The target is a bacterial zinc finger DksA/TraR C4-type domain-containing protein.

Target sequence: MAAMDKNKLVHFTKKLLTEYERVQKELGYLQTDIAELEGTSLVTEYEEKSSIEEQKDYILNFLTHDAAELKEIQLALQKTLDGTYGICERCGQTIEEDRLEAVPTGRYCKKCEEELEKEQR

Starting antibody Fv, numbered sequentially along each chain: VH: QVQLQESGPGLVKPSETLSLTCTVSGGSIDFYSWSWIRQPPGKGLEWIGYIDYGENTNYNPSLKSRVTISVDTAKNQFSLNLNSVTAADTAVYYCARVQVWSDEDDDFGFIIYVWGQGTPVTVSS VL: DIVMTQSPLSLPVTPGEPASMSCRSSQSLVDSDGFNILDWYLQKPGQSPQLLIYLGSLQASGVSDRFSGSGSGTNFTLKISRVEAEDVGVYYCMQSLHGTGTFGPGTKVDIK

Folding the sequences together gives this model.
Amino acid sequence: MAAMDKNKLVHFTKKLLTEYERVQKELGYLQTDIAELEGTSLVTEYEEKSSIEEQKDYILNFLTHDAAELKEIQLALQKTLDGTYGICERCGQTIEEDRLEAVPTGRYCKKCEEELEKEQR
Amino acid sequence: QVQLQESGPGLVKPSETLSLTCTVSGGSIDFYSWSWIRQPPGKGLEWIGYIDYGENTNYNPSLKSRVTISVDTAKNQFSLNLNSVTAADTAVYYCARVQVWSDEDDDFGFIIYVWGQGTPVTVSS
Amino acid sequence: DIVMTQSPLSLPVTPGEPASMSCRSSQSLVDSDGFNILDWYLQKPGQSPQLLIYLGSLQASGVSDRFSGSGSGTNFTLKISRVEAEDVGVYYCMQSLHGTGTFGPGTKVDIK
């Protein structure tokens, strides 16, 4: 199993941690926003409830995206601890560094990503 | 599923050298960092030191003059030598795998995320 | 040197209820990138320690969502949202800023 250079591994770990904190903070704000809207819905006149439900749907879409992103970051962070970060999950080869720079949670190398896209067509 | 097992003598005489070995199984010793931690009977944990895969070492300042941590990649083992022991060195000794952050700045640390089972060592005449 | 303290040193708990403990450092544990270099470990009776929380708030693999870490700088908190019998043990915080590790004295959690 080829290990990533120590300096490169630390670089990507810090990128992942920074993104984790950003997403976790945003998720916390969105959860607070939902709680406030639900409190307002309990005391709001009937005619205004449809507008509140639209706002809730908007926020829930962001919550779903942030929860999925946080999970991807958590899985990538676990790989940095167990020594598998940067290894393509399909072919076992090293993922290109420029791909990881763009998407630190990336799971596949360029070749395998293209193959997976073709299979889904 | 890496596993760590400490081995060595359970009894050491005062003024002698305590030598312990940690055997790594289920994974390679290369490209990881390794640490020793101890716990005197009925007391808390004390970090002893680590060695990273670049062979840089970092030791607890209170033990630094007596401690050597080394790696034997051929045997997939790493070791602790603690010189000139006294009764105060009586403890359970744990080996561990750690993740060490970069030291390009003064700001770095480590995480102890795989622990051995521990081996008791008594220092007594 | 960084001095670590924990309170309380003994924490009697009731299963099903929340529990909270704190860890304090004599110096800020924030690194140059803004991360808190503070971890939490649990040592259950007769067992080796295990990592619970790292970098102040990140859960280790396999750790229940009942455990959460918070705080920054010099003051950190570990919370258990609902205590279970298997949570008994000693909880240690540890700093490793600047590459040398210091454990706190531990908080011993026992069932009342």
């Amino acid at each position: 199993m080829a290990a990533m250079d120590k300096n490169k591994l630390v670089h990507f770990t810090k990128k992942l941690l920074t993104e984790y904190e950003r997403v976790q903070k945003e998720l916390g704000y969105l959860q607070t926003d939902i709680a406030e809207l639900e409190g307002t819905s309990l005391v709001t006149e009937y005619e205004e409830k449809s507008s509140i439900e639209e706002q809730k749907d908007y926020i829930l879409n962001f919550l779903t995206h942030d929860a999925a992103e946080l999970k991807e970051i958590q899985l990538a962070l676990q790989k940095t601890l167990d020594g598998t970060y940067g290894i393509c999950e399909r072919c076992g080869q090293t993922i290109e560094e420029d791909r990881l720079e763009a998407v630190p949670t990336g799971r596949y190398c360029k070749k395998c990503e293209e193959e997976l896209e073709k299979e889904q067509r | 599923q890496v596993q760590l097992q400490e081995s060595g003598p359970g009894l050491v005489k005062p003024s002698e050298t305590l030598s312990l070995t940690c055997t790594v199984s289920g994974g390679s010793i290369d490209f990881y960092s390794w640490s020793w931690i101890r716990q005197p009977p009925g007391k808390g944990l004390e970090w002893i030191g680590y060695i990273d895969y670049g062979e840089n070492t970092n030791y607890n300042p209170s033990l630094k003059s007596r401690v050597t941590i080394s790696v034997d990649t051929a045997k997939n083992q790493f070791s602790l030598n603690l010189n000139s022991v006294t009764a105060a060195d009586t403890a359970v000794y744990y080996c561990a795998r750690v993740q060490v952050w970069s030291d390009e700045d003064d700001d770095f640390g480590f995480i102890i995320y795989v622990w051995g089972q521990g081996t008791p060592v008594t220092v007594s005449s | 040197d960084i001095v670590m303290t924990q309170s309380p040193l003994s924490l009697p708990v009731t299963p099903g209820e929340p529990a909270s403990m704190s860890c304090r450092s004599s110096q800020s544990l924030v690194d140059s990138d803004g991360f808190n270099i503070l971890d939490w470990y649990l040592q259950k009776p007769g067992q080796s320690p295990q990592l619970l929380i790292y970098l102040g708030s990140l859960q280790a693999s396999g750790v229940s969502d009942r455990f959460s870490g918070s705080g920054s700088g010099t003051n950190f908190t570990l919370k258990i949202s609902r205590v279970e019998a298997e949570d008994v043990g000693v909880y240690y915080c540890m700093q490793s800023l600047h590459g040398t590790g210091t454990f706190g004295p531990g908080t011993k959690v026992d069932i009342k």

All structures and binding effects described here come from a structure prediction model, and none has been measured in the laboratory.

Trial 1 introduces heavy D52F in CDR-H2, and predicted affinity decreases. The model cannot place the antibody reliably with either aspartate or phenylalanine here, so no contact explains the loss. The starting design remains the parent sequence, the best so far and the basis for the next mutation.

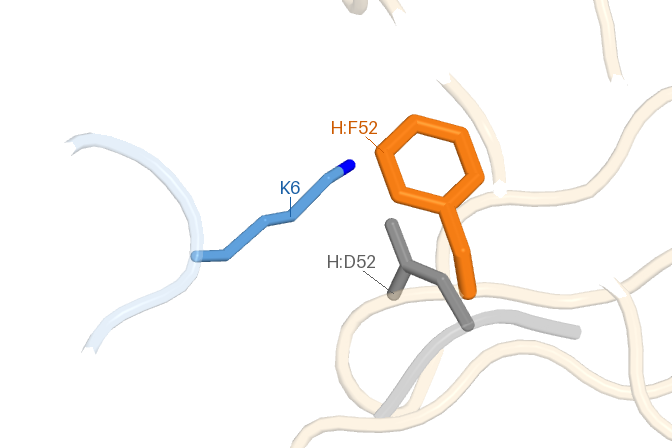
Heavy D52F and target K6, with the old side chain gray, the new one orange and the target residue blue. In every panel, a dashed line is a polar contact in that particular model; the text follows the consensus of the predictions, so the two can differ.

Trial 2, heavy S33D in CDR-H1, is predicted to improve binding. The previously uncertain complex now has a defined arrangement, in which the new aspartate forms a salt bridge with target K6. Pairing opposite charges plausibly supplies an anchor that neutral serine cannot. The mutation joins the parent sequence.

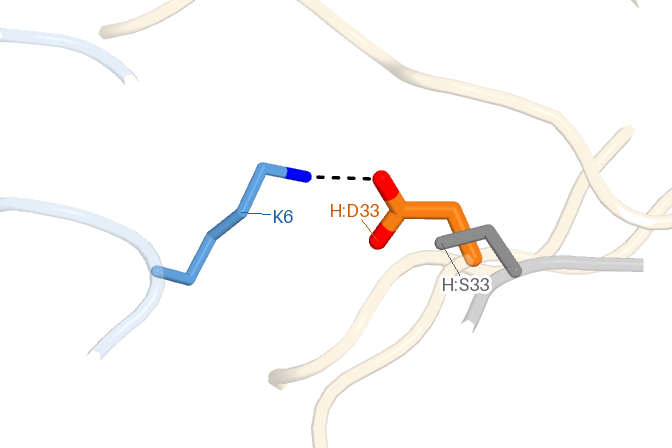
Heavy S33D with target K6.

Trial 3 makes light L58T in CDR-L2, which is superior by the score. Leucine rests against target Y20 and L77, whereas threonine lies against L17 and Y20. Nearby, light S57 gains backbone and side-chain hydrogen bonds to target Q24, and the backbone of light Q59 bonds to target Y20. The smaller residue may let the whole loop settle more closely. It is carried forward.

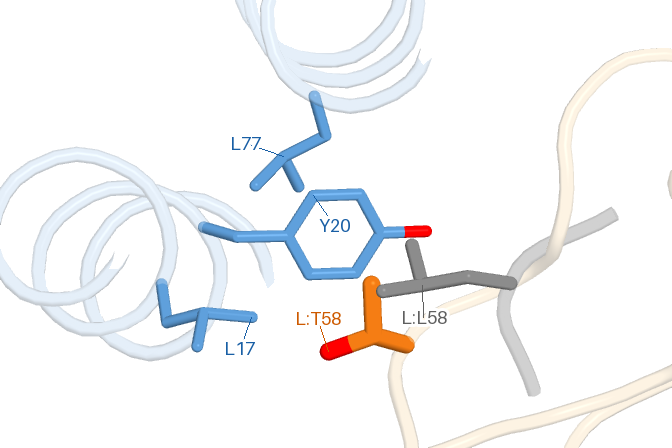
Light L58T with target L17, Y20 and L77.

In trial 4, heavy D33Q, predicted affinity decreases sharply. Glutamine only grazes target K6, so the salt bridge disappears, and heavy Y53 also loses its packing against that lysine. A new hydrogen bond from light S61 to target Q78 does not compensate. Since serine and glutamine both fall short, the charge probably matters more than polarity alone. Aspartate stays.

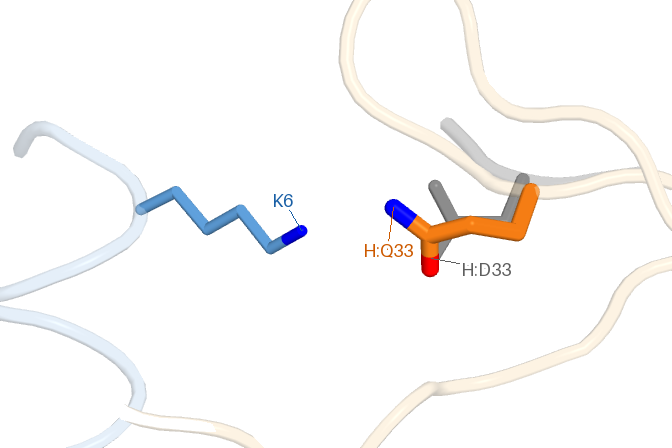
Heavy D33Q with target K6.

Trial 5 places light F35Y in CDR-L1, making the antibody much less likely to bind, by the model. Phenylalanine lies against target K14 and L17. Tyrosine keeps the L17 contact and forms hydrogen bonds to target T18 and the K14 backbone. These bonds may not repay the cost of stripping water from the hydroxyl and giving up packing against K14. Phenylalanine is retained.

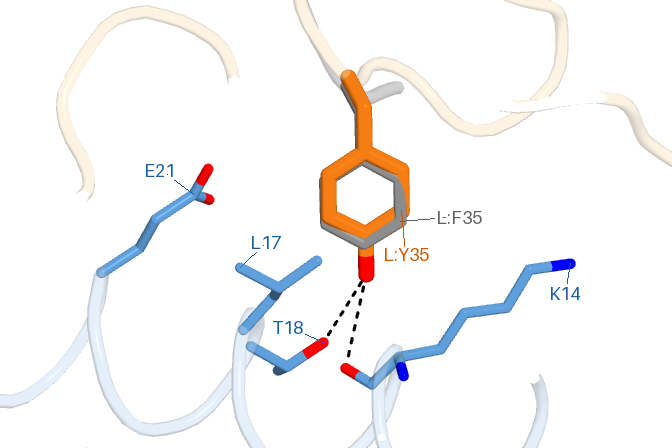
Light F35Y with target K14, L17, T18 and E21.

Trial 6, heavy I111P in CDR-H3, leaves predicted affinity essentially unchanged. Both residues sit against target L81. Heavy F108, heavy Y113 and light Y54 gain packing against target V10, D82 and L81, respectively, yet the added contacts bring no clear benefit. The mutation is not adopted.

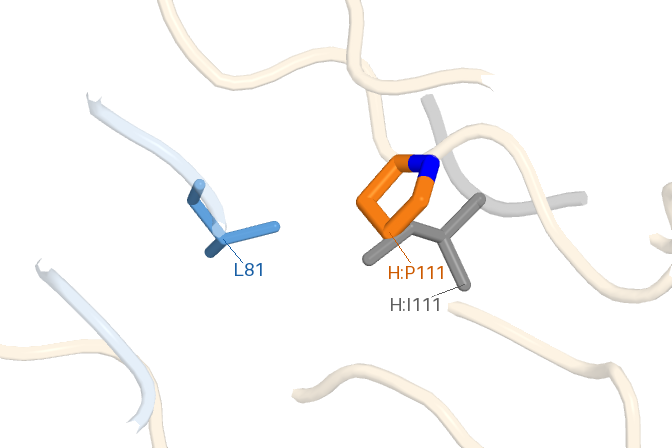
Heavy I111P with target L81.

Trial 7 tests heavy Y113W in CDR-H3, which is far inferior by the score. Tyrosine presses against target L81 and hydrogen-bonds to its backbone. With tryptophan, the model no longer finds a dependable binding arrangement. The larger ring system lacks the hydroxyl and may also fit poorly. The parent sequence stands.

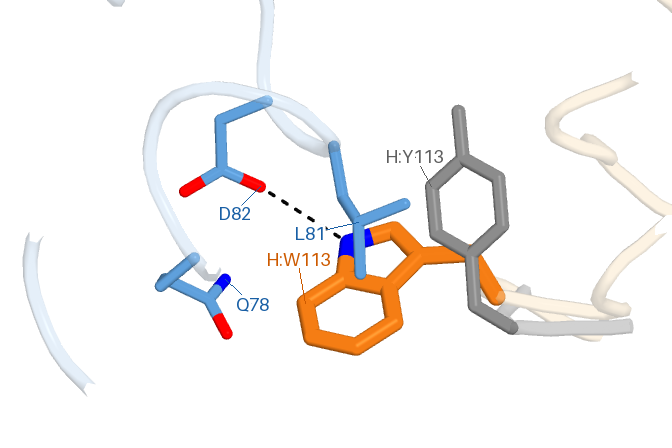
Heavy Y113W with target Q78, L81 and D82.

Trial 8, heavy Q99K in CDR-H3, is about level with the parent sequence by the score. Lysine contacts target L81 as glutamine does. The salt bridge between heavy D33 and target K6 is lost, while another appears between light D65 and target K71. The two changes may offset each other, and the mutation is set aside.

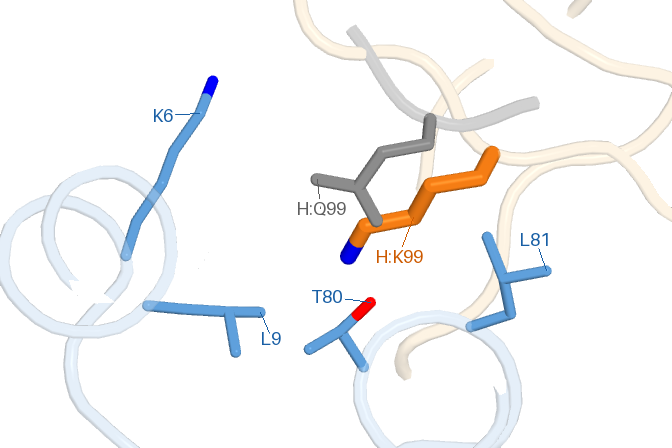
Heavy Q99K with target K6, L9, T80 and L81.

Trial 9 makes light Q59M in CDR-L2, with little effect on predicted binding. Methionine gives up the side-chain hydrogen bond to target Q74, but its backbone still bonds to target Y20 and Q74. This suggests that the main chain does most of the work here. The parent sequence keeps glutamine.

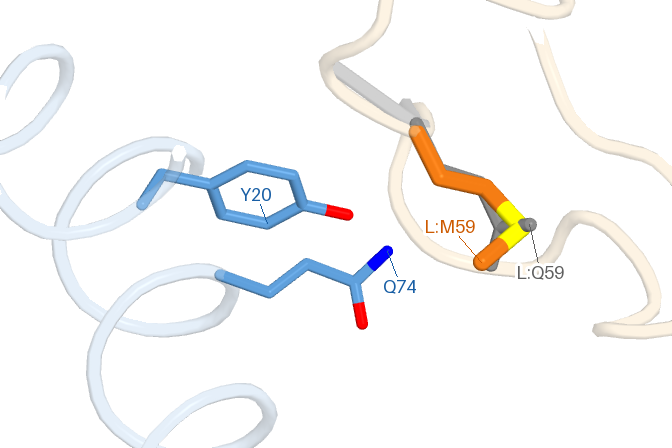
Light Q59M with target Y20 and Q74.

Trial 10, heavy Y32S in CDR-H1, is predicted to impair binding severely. Tyrosine only brushes target L81, D82 and G83, and serine makes no lasting contact. Such light contacts hardly explain so large a loss, though the ring might also support the shape of the antibody's loops. The mutation is discarded.

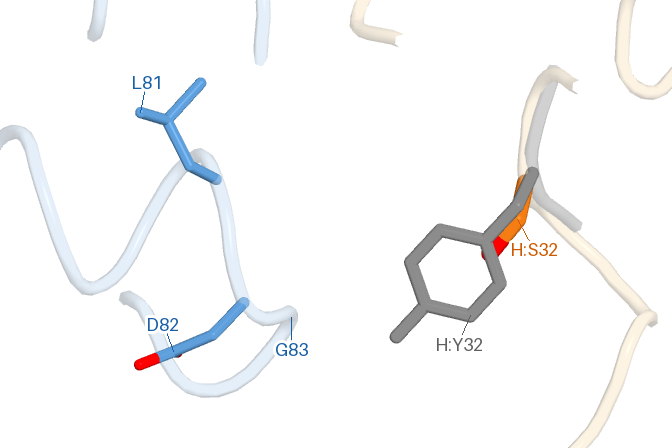
Heavy Y32S with target L81, D82 and G83.

In trial 11, light S57G in CDR-L2, predicted affinity holds roughly steady. Glycine preserves the backbone hydrogen bond to target Q24 while losing the bond made by serine's hydroxyl, which therefore seems dispensable. With no clear gain, serine remains.

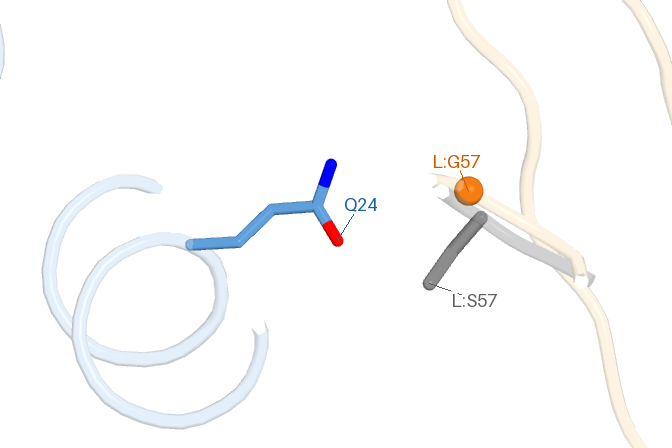
Light S57G with target Q24.

Trial 12 tests light S57N, and the antibody is less likely to bind, by the model. The hydrogen bonds to target Q24 give way to glancing contacts with target Y20, E21 and Q24. Given that glycine is tolerated, the likely problem is that the bulkier asparagine displaces the backbone from its partner. It is not kept.

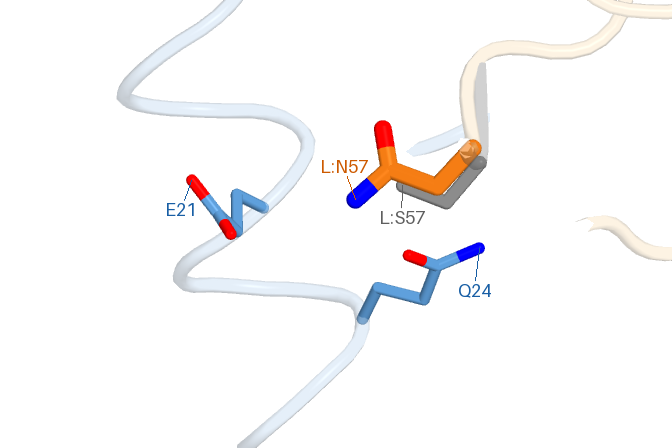
Light S57N with target E21 and Q24.

Trial 13, heavy Y32V, is inferior by the score. Valine does not maintain tyrosine's faint contacts with target L81, D82 and G83, although light Y54 gains packing against L81. Neither a small polar residue nor a small hydrophobic one replaces tyrosine, suggesting that its reach or ring shape matters. The parent sequence is unchanged.

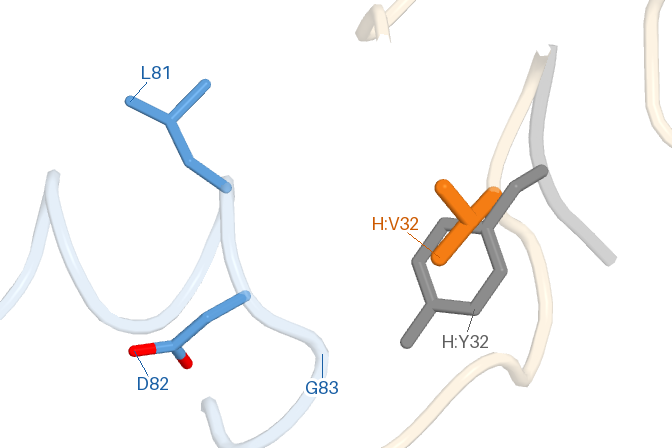
Heavy Y32V with target L81, D82 and G83.

Trial 14 introduces light S61N in CDR-L2, leaving the antibody about as likely to bind, by the model. Both small polar residues lie against target Q78, so the exchange seems to alter little. It is not carried forward.

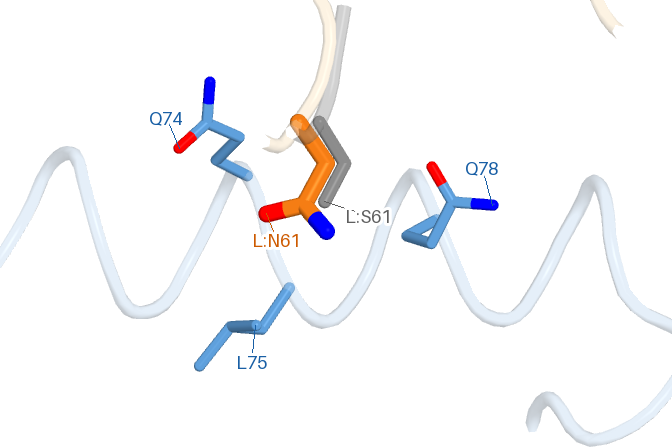
Light S61N with target Q74, L75 and Q78.

With heavy Y113L in trial 15, predicted affinity decreases steeply. Where tyrosine packs against target L81 and bonds to its backbone, leucine leaves the antibody without a reliable placement. Together with the tryptophan result, this implies that hydrophobicity is insufficient and that the site favors tyrosine's combination of ring and hydroxyl. Tyrosine stays.

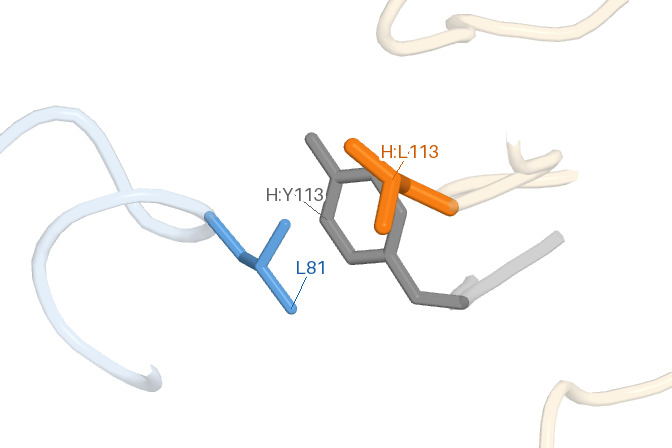
Heavy Y113L with target L81.

Trial 16, heavy Q99Y, is predicted to improve binding. Glutamine packs only against target L81, but tyrosine spans target K6, V10, T13, T80 and L81 and hydrogen-bonds to T13. Heavy Y32 gains packing against target G83, while heavy I111 loses its packing against L81. The broad ring appears to fill space between helical segments that the slimmer glutamine and lysine leave open. The mutation is kept.

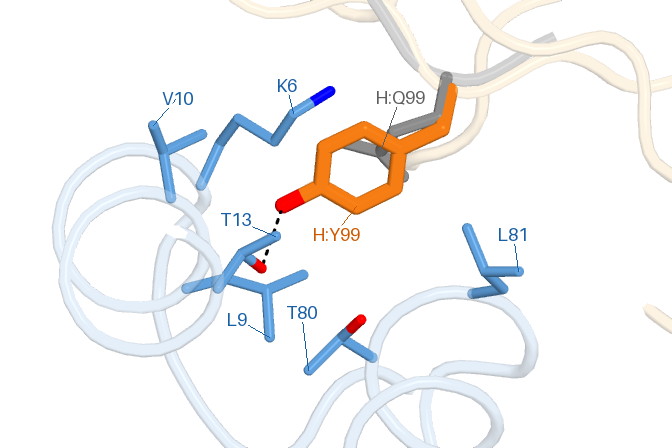
Heavy Q99Y with target K6, L9, V10, T13, T80 and L81.

The best design overall combines heavy S33D, heavy Q99Y and light L58T. It is far superior to the start by the score, although its interface is predicted with only moderate confidence.

Final sequence: VH: QVQLQESGPGLVKPSETLSLTCTVSGGSIDFYDWSWIRQPPGKGLEWIGYIDYGENTNYNPSLKSRVTISVDTAKNQFSLNLNSVTAADTAVYYCARVYVWSDEDDDFGFIIYVWGQGTPVTVSS VL: DIVMTQSPLSLPVTPGEPASMSCRSSQSLVDSDGFNILDWYLQKPGQSPQLLIYLGSTQASGVSDRFSGSGSGTNFTLKISRVEAEDVGVYYCMQSLHGTGTFGPGTKVDIK

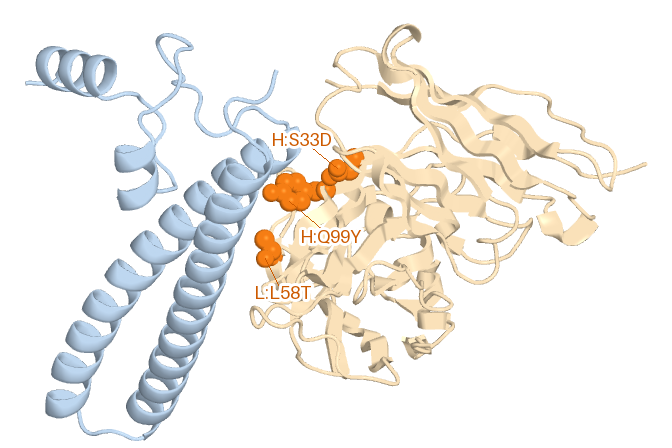
The final complex, with the target pale blue, the antibody pale orange and side chains that differ from the start as orange spheres.

The predictions favor a heavy chain with an acidic residue at position 33, facing target K6, and tyrosines at three positions. Heavy Y99 links the target surfaces around T13 and L81, heavy Y113 engages L81 and its backbone, and heavy Y32 covers D82 and G83, bonding to the D82 backbone in the final model. Heavy W101 adds packing against target V10, K14 and L17, though no trial tests its contribution.

On the light chain, the predictions favor phenylalanine at position 35 against target K14 and L17, a compact threonine at 58, and backbone hydrogen bonds from 57 and 59 to target Q24, Y20 and Q74. Light 57 does best when small, while light 59, light 61 and heavy 111 tolerate the substitutions tried. The model argues against neutralizing heavy D33, putting phenylalanine at heavy 52, shrinking heavy Y32, replacing heavy Y113, enlarging light S57 or adding a hydroxyl to light F35.